# Reading an antibody interface on ThiS, one step at a time

A glutamate on the last strand of ThiS lies between a tyrosine and a serine of an antibody's light chain, accepting hydrogen bonds from both. The target is this thiamine biosynthesis protein, from Natranaerobiales, and the binder is an antibody Fv. Every structure and binding effect described here is computed, not measured.

Target: MKLKINGEIKEVHQSITVNKLLEDLQVKPEGKIIVINQEILQKDNWEEYQLCENDEIEIITMVGGG

Starting Fv: VH: QVQLQESGPGLVKPSETLSLTCTVSGGSIDGFERYWGWIRQPPGKGLEWIGSISDSGSTYYNPSLKSRVTISVDTSKNQFSLKMNSMTAADTAVYYCARLLWIADDDTGEPLGPILFYWGQGTLVTVSS VL: QSALTQPPSVSGAPGQRVAISCTGSSANIIRESGVHWYQQLPRTAPKLLIYGNTKRRSGVPDRFSGSQSGTSASLVITGLQPEDEADYFCQSYDTSTGSIVFGTGTKVTVL

Modelled complex:
């Protein structure tokens, strides 16, 4: 399936979770905010939230992460 | 979905104190690096930041308003509040609450400042006799 | 009240390009902090459009882009659409006063 991640279209495994996506992108989860279709996804839900075709994801770095 | 909703009186008499509350739903006000702010906009004019507060209670105020502004958090009600003393006609405005994020550059880690990520719908406060 | 100056208005026909400047009065604002942009449709709250100088919020069309150089920043709208008619505000952070600062605002009119 196709996702838009930080403005770039990428093909990923169907029904990939946010945790798995971050692992595949080699993004450190500390100090990050994940936005899906304009809405912040709470960190407690990253493991279970399954992404859908054409979801728009932003990975935002916060000051003092970690 | 996180939502912010302002509540309080729409009419305030000159010299009196404005008291507004922002209720947060769809998420907790308390949490890692969660900042909350108040912004106002006089009718037909620009935006003015009033102040902000962290979940730890650290407060930050616009220097031009600091002497008459207090922002506080009530985590048990999932709310934060604005008090503004000595209201005048010049304080007539739409008042917004917002969630702030302090962001950094992904590559360098350099601070890029705060963004106002979620906004309430706004509430008009008129100062009139 | 820090000086982030924007033109009061800009206009363009549908499909054209418009640019909105945001100019800071000192290095403590744009040069030392990022610039962020908000769209405000009539009688609605502002909505975050661009953050960190160049990054689009999800759901914002690719025709919106931001840039920063020195003490100035720019929001560009290509392929102008009727729904882009709104007020646009830049915002930065003044490191010398610890203040969130908004630009003077720009009304975009679609002809």

H: and L: mark heavy- and light-chain residues, numbered sequentially along each chain. Unprefixed residues belong to the target, including that glutamate, E58. Each step mutates the reference, the best design so far.

## L:S58N

In CDR-L2, L:S58 packs against N37, Q38, E56 and E58. Its hydroxyl bonds to E58 and the Q38 backbone, and its own backbone bonds to both residues. Can asparagine stand in?

The mutation is predicted to weaken binding. The backbone bonds survive, but the side-chain bonds vanish, as do the L:G59 bond to E56 and the L:D62 salt bridge with K4. The amide probably fits poorly where the hydroxyl sat.

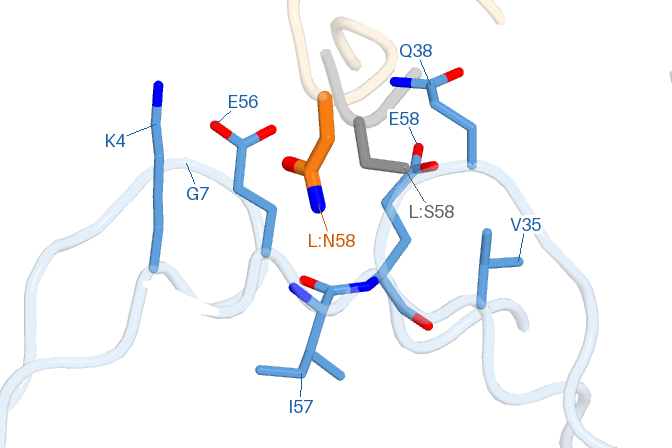
L:S58N near Q38, E56 and E58, with the old side chain gray, the new one orange and target residues blue. Only one of the repeated predictions is pictured each time, with dashes for its possible hydrogen bonds; the text goes by what most predictions agree on, which may be fewer bonds.

## H:I103R/H:F117I/H:Y118L/L:Y51W

In CDR-H3, H:I103 rests on I60, H:F117 covers V35 and I40, and H:Y118 bonds to E39 and the I40 backbone. Framework L:Y51 bonds to E58 and touches I60. What happens when all four change?

The modelled interface deteriorates sharply, leaving no reliable placement for the antibody. Charge against I60 and the missing tyrosine hydroxyls are plausible, inseparable causes.

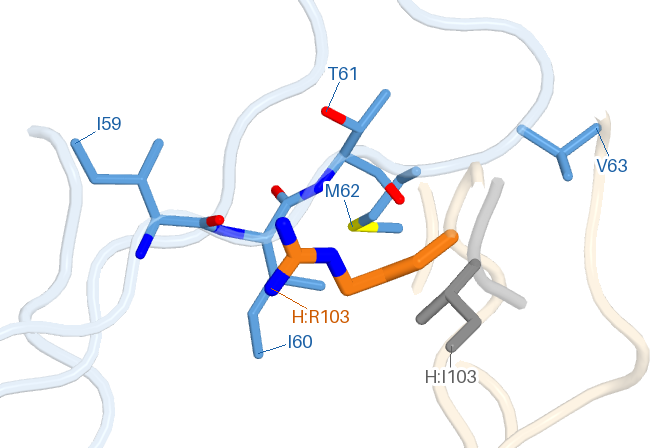
H:I103R, overlaid on the reference pose, near I60, T61 and M62.

## H:L101F/L:R56M/L:R57G/L:S58D

H:L101 grazes I40 and L:R56 grazes E58, while L:R57 bonds to the Q38 backbone beside L:S58. How does the complex respond to a larger heavy-chain residue and a rewritten CDR-L2?

A large loss is predicted, and the binding mode becomes uncertain. Removing both arginines and adding aspartate may make the loop too negative for E56 and E58.

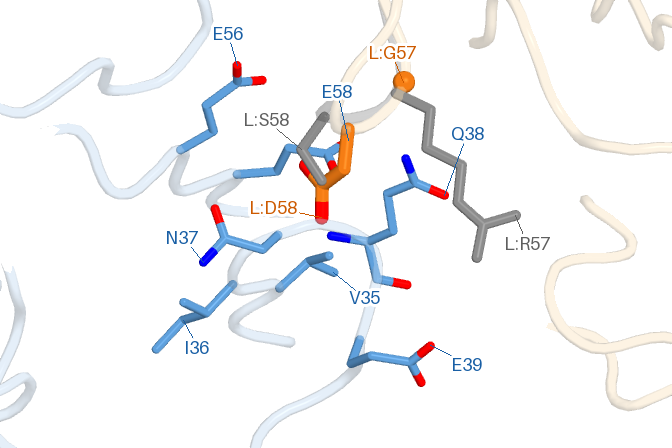
L:S58D and L:R57G, superimposed on the reference pose, near Q38, E56 and E58.

## H:A104W/H:D105T/H:D106Q/L:S58Q

H:A104 pairs backbones with T61 and touches V63, H:D105 brushes T61, and H:D106 bonds to it. L:S58 holds Q38 and E58. Is there room for these replacements?

The combination is computed to be highly unfavorable, with no dependable pose. Tryptophan might crowd the backbone pairing, though glutamine in the serine's niche could also be responsible.

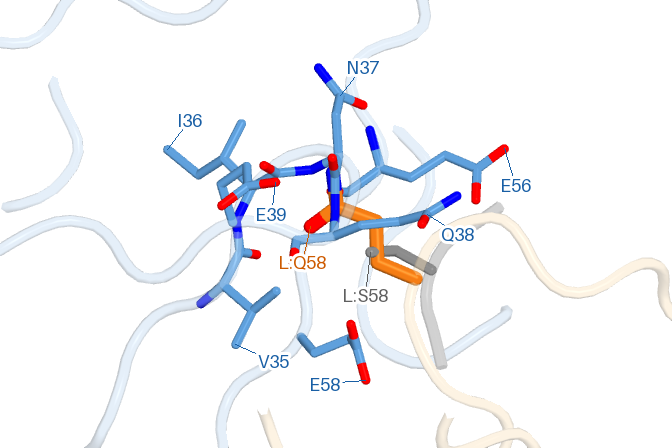
L:S58Q, placed on the reference pose, near N37, Q38 and E58.

## H:I103H

H:I103 meets I60, one isoleucine against another. Will histidine serve here?

This mutation alone is predicted to weaken binding greatly, and no trustworthy pose emerges. I60 seems to want a nonpolar partner, which would also fit the earlier result with arginine.

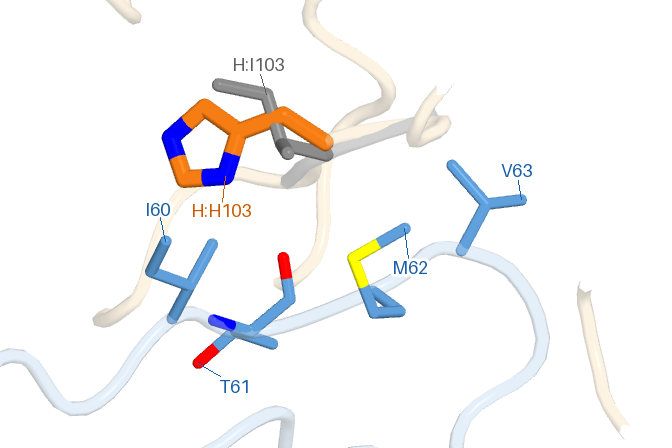
H:I103H beside I60, T61, M62 and V63.

## L:R56N

L:R56 makes only glancing contact with E58. What does trading its long, charged side chain for a short amide do?

The modelled interface improves, and this design becomes the reference. Asparagine is just as marginally in touch with E58, so the contacts do not explain the gain.

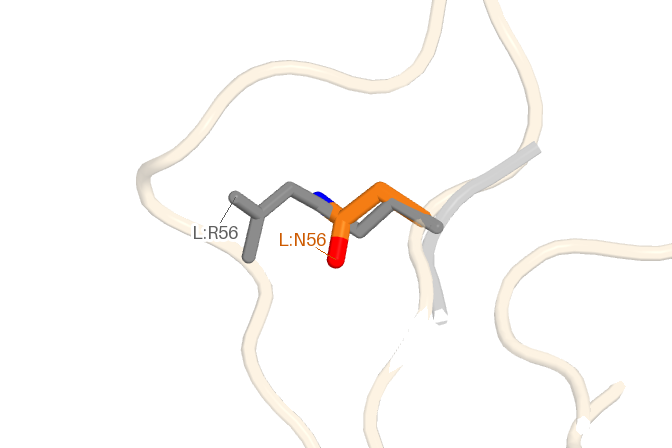
L:R56N, with no target residue close enough to draw.

## H:Y35I/H:L101F/H:W102E/H:T108S

H:Y35 skims G65 and G66, H:L101 now packs on I40 and M62, and H:W102 pairs backbones with V63. H:T108 has no lasting contact. How do these heavy-chain changes fare?

They bring a large predicted loss. H:F101 adds contact with I33 and H:E102 keeps the backbone pairing, but H:I35 disengages and H:R34 loses its bond to Q42. Added packing evidently guarantees nothing, and no single mutation can be blamed.

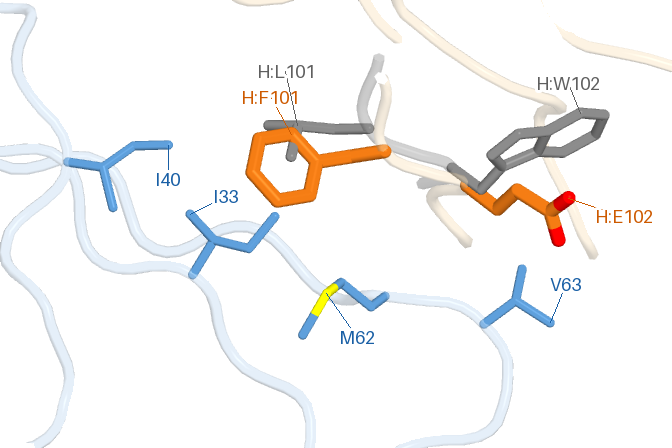
H:L101F and H:W102E among I33, I40, M62 and V63.

## H:F32M/H:Y35T/H:D106S/L:Y51F

In CDR-H1, H:F32 touches G65 and H:Y35 skims the same glycine tail. H:D106 bonds to T61, and L:Y51 to E58. Can these replacements do the same jobs?

Binding is predicted to weaken substantially. H:S106 still bonds to T61, but both CDR-H1 positions leave the target. L:F51 keeps its packing yet has no hydroxyl for E58, which may contribute.

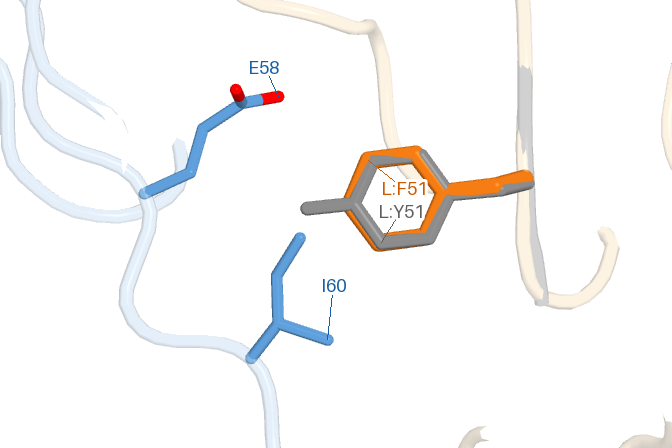
L:Y51F against E58 and I60.

## H:F32L

H:F32 lies against G65. Does that contact call for an aromatic ring?

Predicted binding is essentially unchanged, and the reference stays. Leucine makes no persistent contact and H:L101 slips off M62, suggesting that neither contact is worth much in this design.

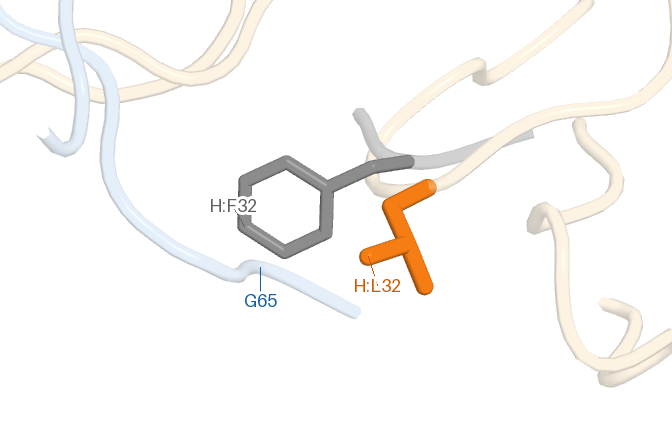
H:F32L near G65.

## H:I29R/H:Y60N/H:W102Y/L:G98D

H:I29, H:Y60 and L:G98, in CDR-H1, CDR-H2 and CDR-L3, have no regular target contact. H:W102 holds V63 through its backbone. What follows from changing them together?

The result is a predicted gain, and all four mutations enter the reference. H:Y102 preserves the backbone pairing, while the other three remain out of contact. Unmutated H:F32 now reaches G31, K32 and I33, although the H:R34 bond to Q42 disappears. Resettling of CDR-H1 may help, but no mutation can be credited individually.

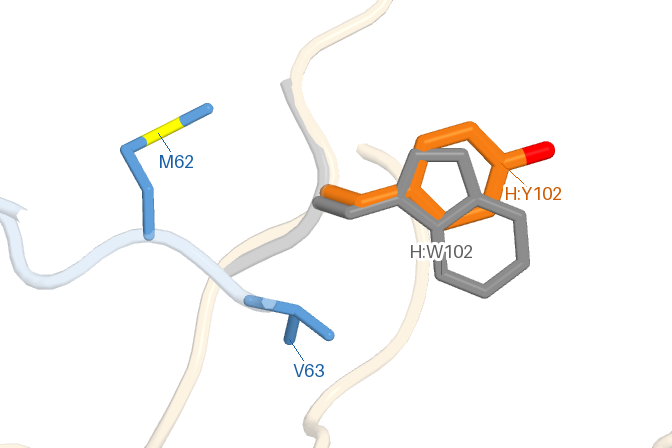
H:W102Y alongside M62 and V63.

## H:F32Y

H:F32 now packs against G31, K32, I33, M62, G65 and G66. What would a hydroxyl on its ring do?

The modelled interface holds about level, so phenylalanine stays. Tyrosine keeps G31 and I33 and bonds to K43, but gives up the other contacts. The new bond may simply offset the lost packing.

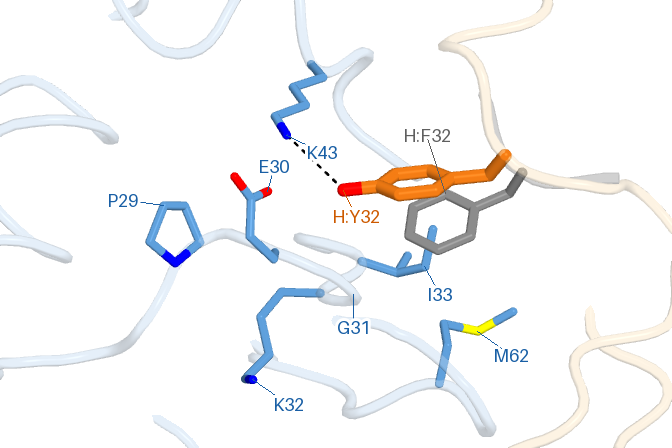
H:F32Y near G31, I33 and K43.

## L:S58T

The L:S58 hydroxyl still bonds to E58 and the Q38 backbone. How does threonine, which adds only a methyl group, compare?

It is computed to be unfavorable. Threonine packs more widely, reaching I57, and keeps the bonds to Q38, but its side chain no longer bonds to E58. As with asparagine, precise hydrogen-bond geometry seems to matter more than size gained.

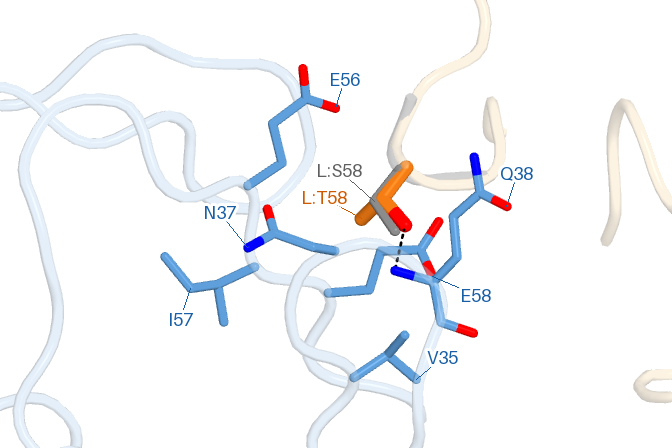
L:S58T among Q38, E56, I57 and E58.

## H:F32L/H:Y118N/L:Y51W/L:R57Q

H:F32 spans the patch around I33 and the glycine tail. H:Y118 bonds to E39 and I40, L:Y51 to E58, and L:R57 to the Q38 backbone. Can other side chains take over?

A steep loss is predicted, with no credible docking arrangement. Several hydrogen-bond donors change at once, a likely cost. Leucine's earlier neutrality may not carry over, since H:F32 now touches more of the target.

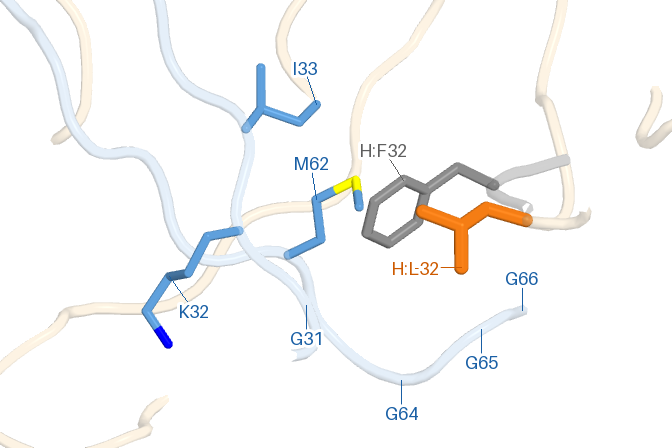
H:F32L near G31, I33, M62 and G65.

## H:Y102Q/H:F117M/H:Y118F/L:S58E

H:Y102 pairs with V63, H:F117 covers V35 and I40, H:Y118 bonds to E39 and I40, and L:S58 bonds to Q38 and E58. Where do these substitutions lead?

The modelled interface deteriorates badly. H:Q102 keeps the pairing, but H:M117 trades I40 for I60 and H:F118 loses its hydrogen bonds. L:E58 puts negative charge beside the target's E58, which loses L:Y51's bond and forms a salt bridge with L:R57. Repulsion and the loosened hold on I40 probably both count.

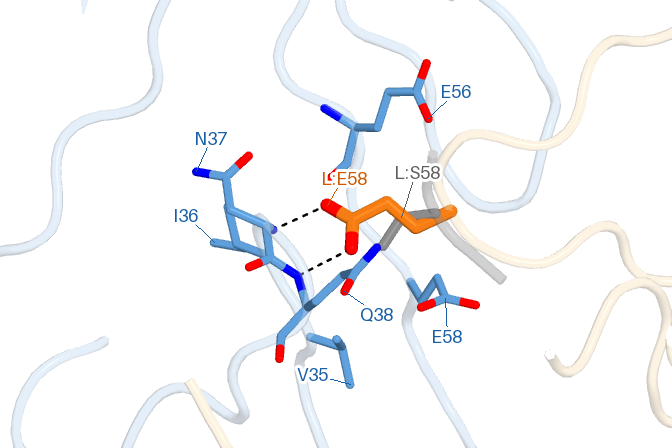
L:S58E near N37, Q38, E56 and E58.

## L:R57K

L:R57 donates a hydrogen bond to the Q38 backbone. Is lysine, with the same charge, equivalent?

The swap is predicted to weaken binding severely. Lysine forms a salt bridge with E58 instead, while H:Y118 loses its bond to E39 and H:L101 leaves I40. Arginine's guanidinium appears to secure the Q38 loop in a way that charge alone cannot.

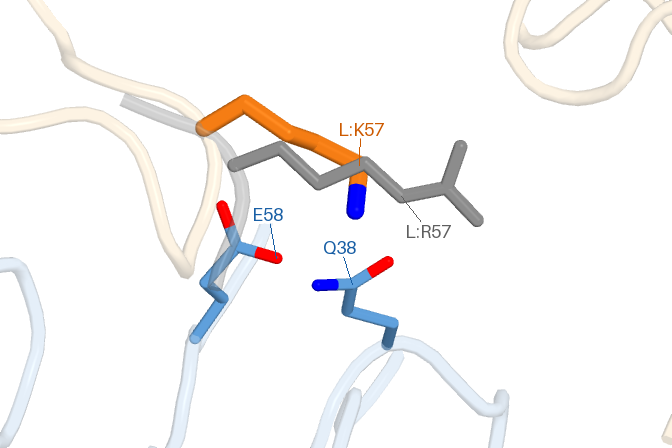
L:R57K with Q38 and E58.

## H:D106S/H:P111T/H:Y118F/L:S58L

H:D106 bonds to T61 and H:P111 rests on V63. H:Y118 and L:S58 use their hydroxyls around E39 and E58, respectively. What comes of this set, which removes both hydroxyls?

It is computed to be strongly unfavorable, and the pose shifts. H:T111 still touches V63, but H:S106 lets go of T61. H:F118 and L:L58 pack without side-chain hydrogen bonds, and L:R57 again pairs with E58. The missing polar anchors may let the antibody slide.

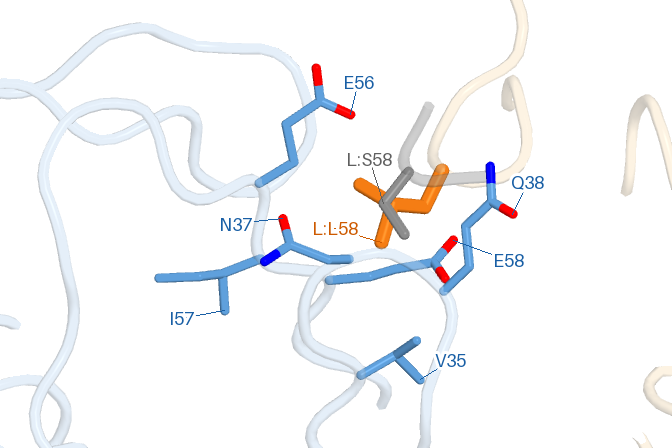
L:S58L near V35, E56 and E58.

## What ThiS asks of a binder

The best design carries L:R56N and H:I29R/H:Y60N/H:W102Y/L:G98D. Its modelled interface is confident, and its predicted binding is far better than at the start.

Final Fv: VH: QVQLQESGPGLVKPSETLSLTCTVSGGSRDGFERYWGWIRQPPGKGLEWIGSISDSGSTNYNPSLKSRVTISVDTSKNQFSLKMNSMTAADTAVYYCARLLYIADDDTGEPLGPILFYWGQGTLVTVSS VL: QSALTQPPSVSGAPGQRVAISCTGSSANIIRESGVHWYQQLPRTAPKLLIYGNTKNRSGVPDRFSGSQSGTSASLVITGLQPEDEADYFCQSYDTSTDSIVFGTGTKVTVL

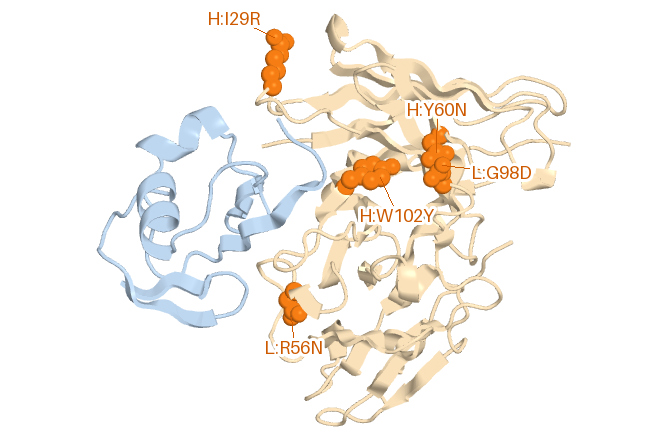
The final complex, with the target pale blue, the binder pale orange and side chains that differ from the start as orange spheres.

Around Q38 and E58, the predictions favor exact hydrogen-bond donors: serine at L:58 and arginine at L:57, where even close substitutes fare worse. Against I60, they favor nonpolar isoleucine at H:103, near the backbone pairing of H:102 and H:104 with V63 and T61.

The favored design also keeps tyrosines at L:51 and H:118 for E58 and E39, and phenylalanine at H:117 over V35 and I40. These were changed only in groups, so their individual importance is less certain. H:32 accepts either phenylalanine or tyrosine, and the gains come from mutations at or beyond the rim, or at a position that binds through its backbone.

The predictions argue against polar side chains facing I60, anything larger than serine at L:58, and probably added negative charge beside E58. They also discourage trading the Q38 backbone bond for a salt bridge to E58.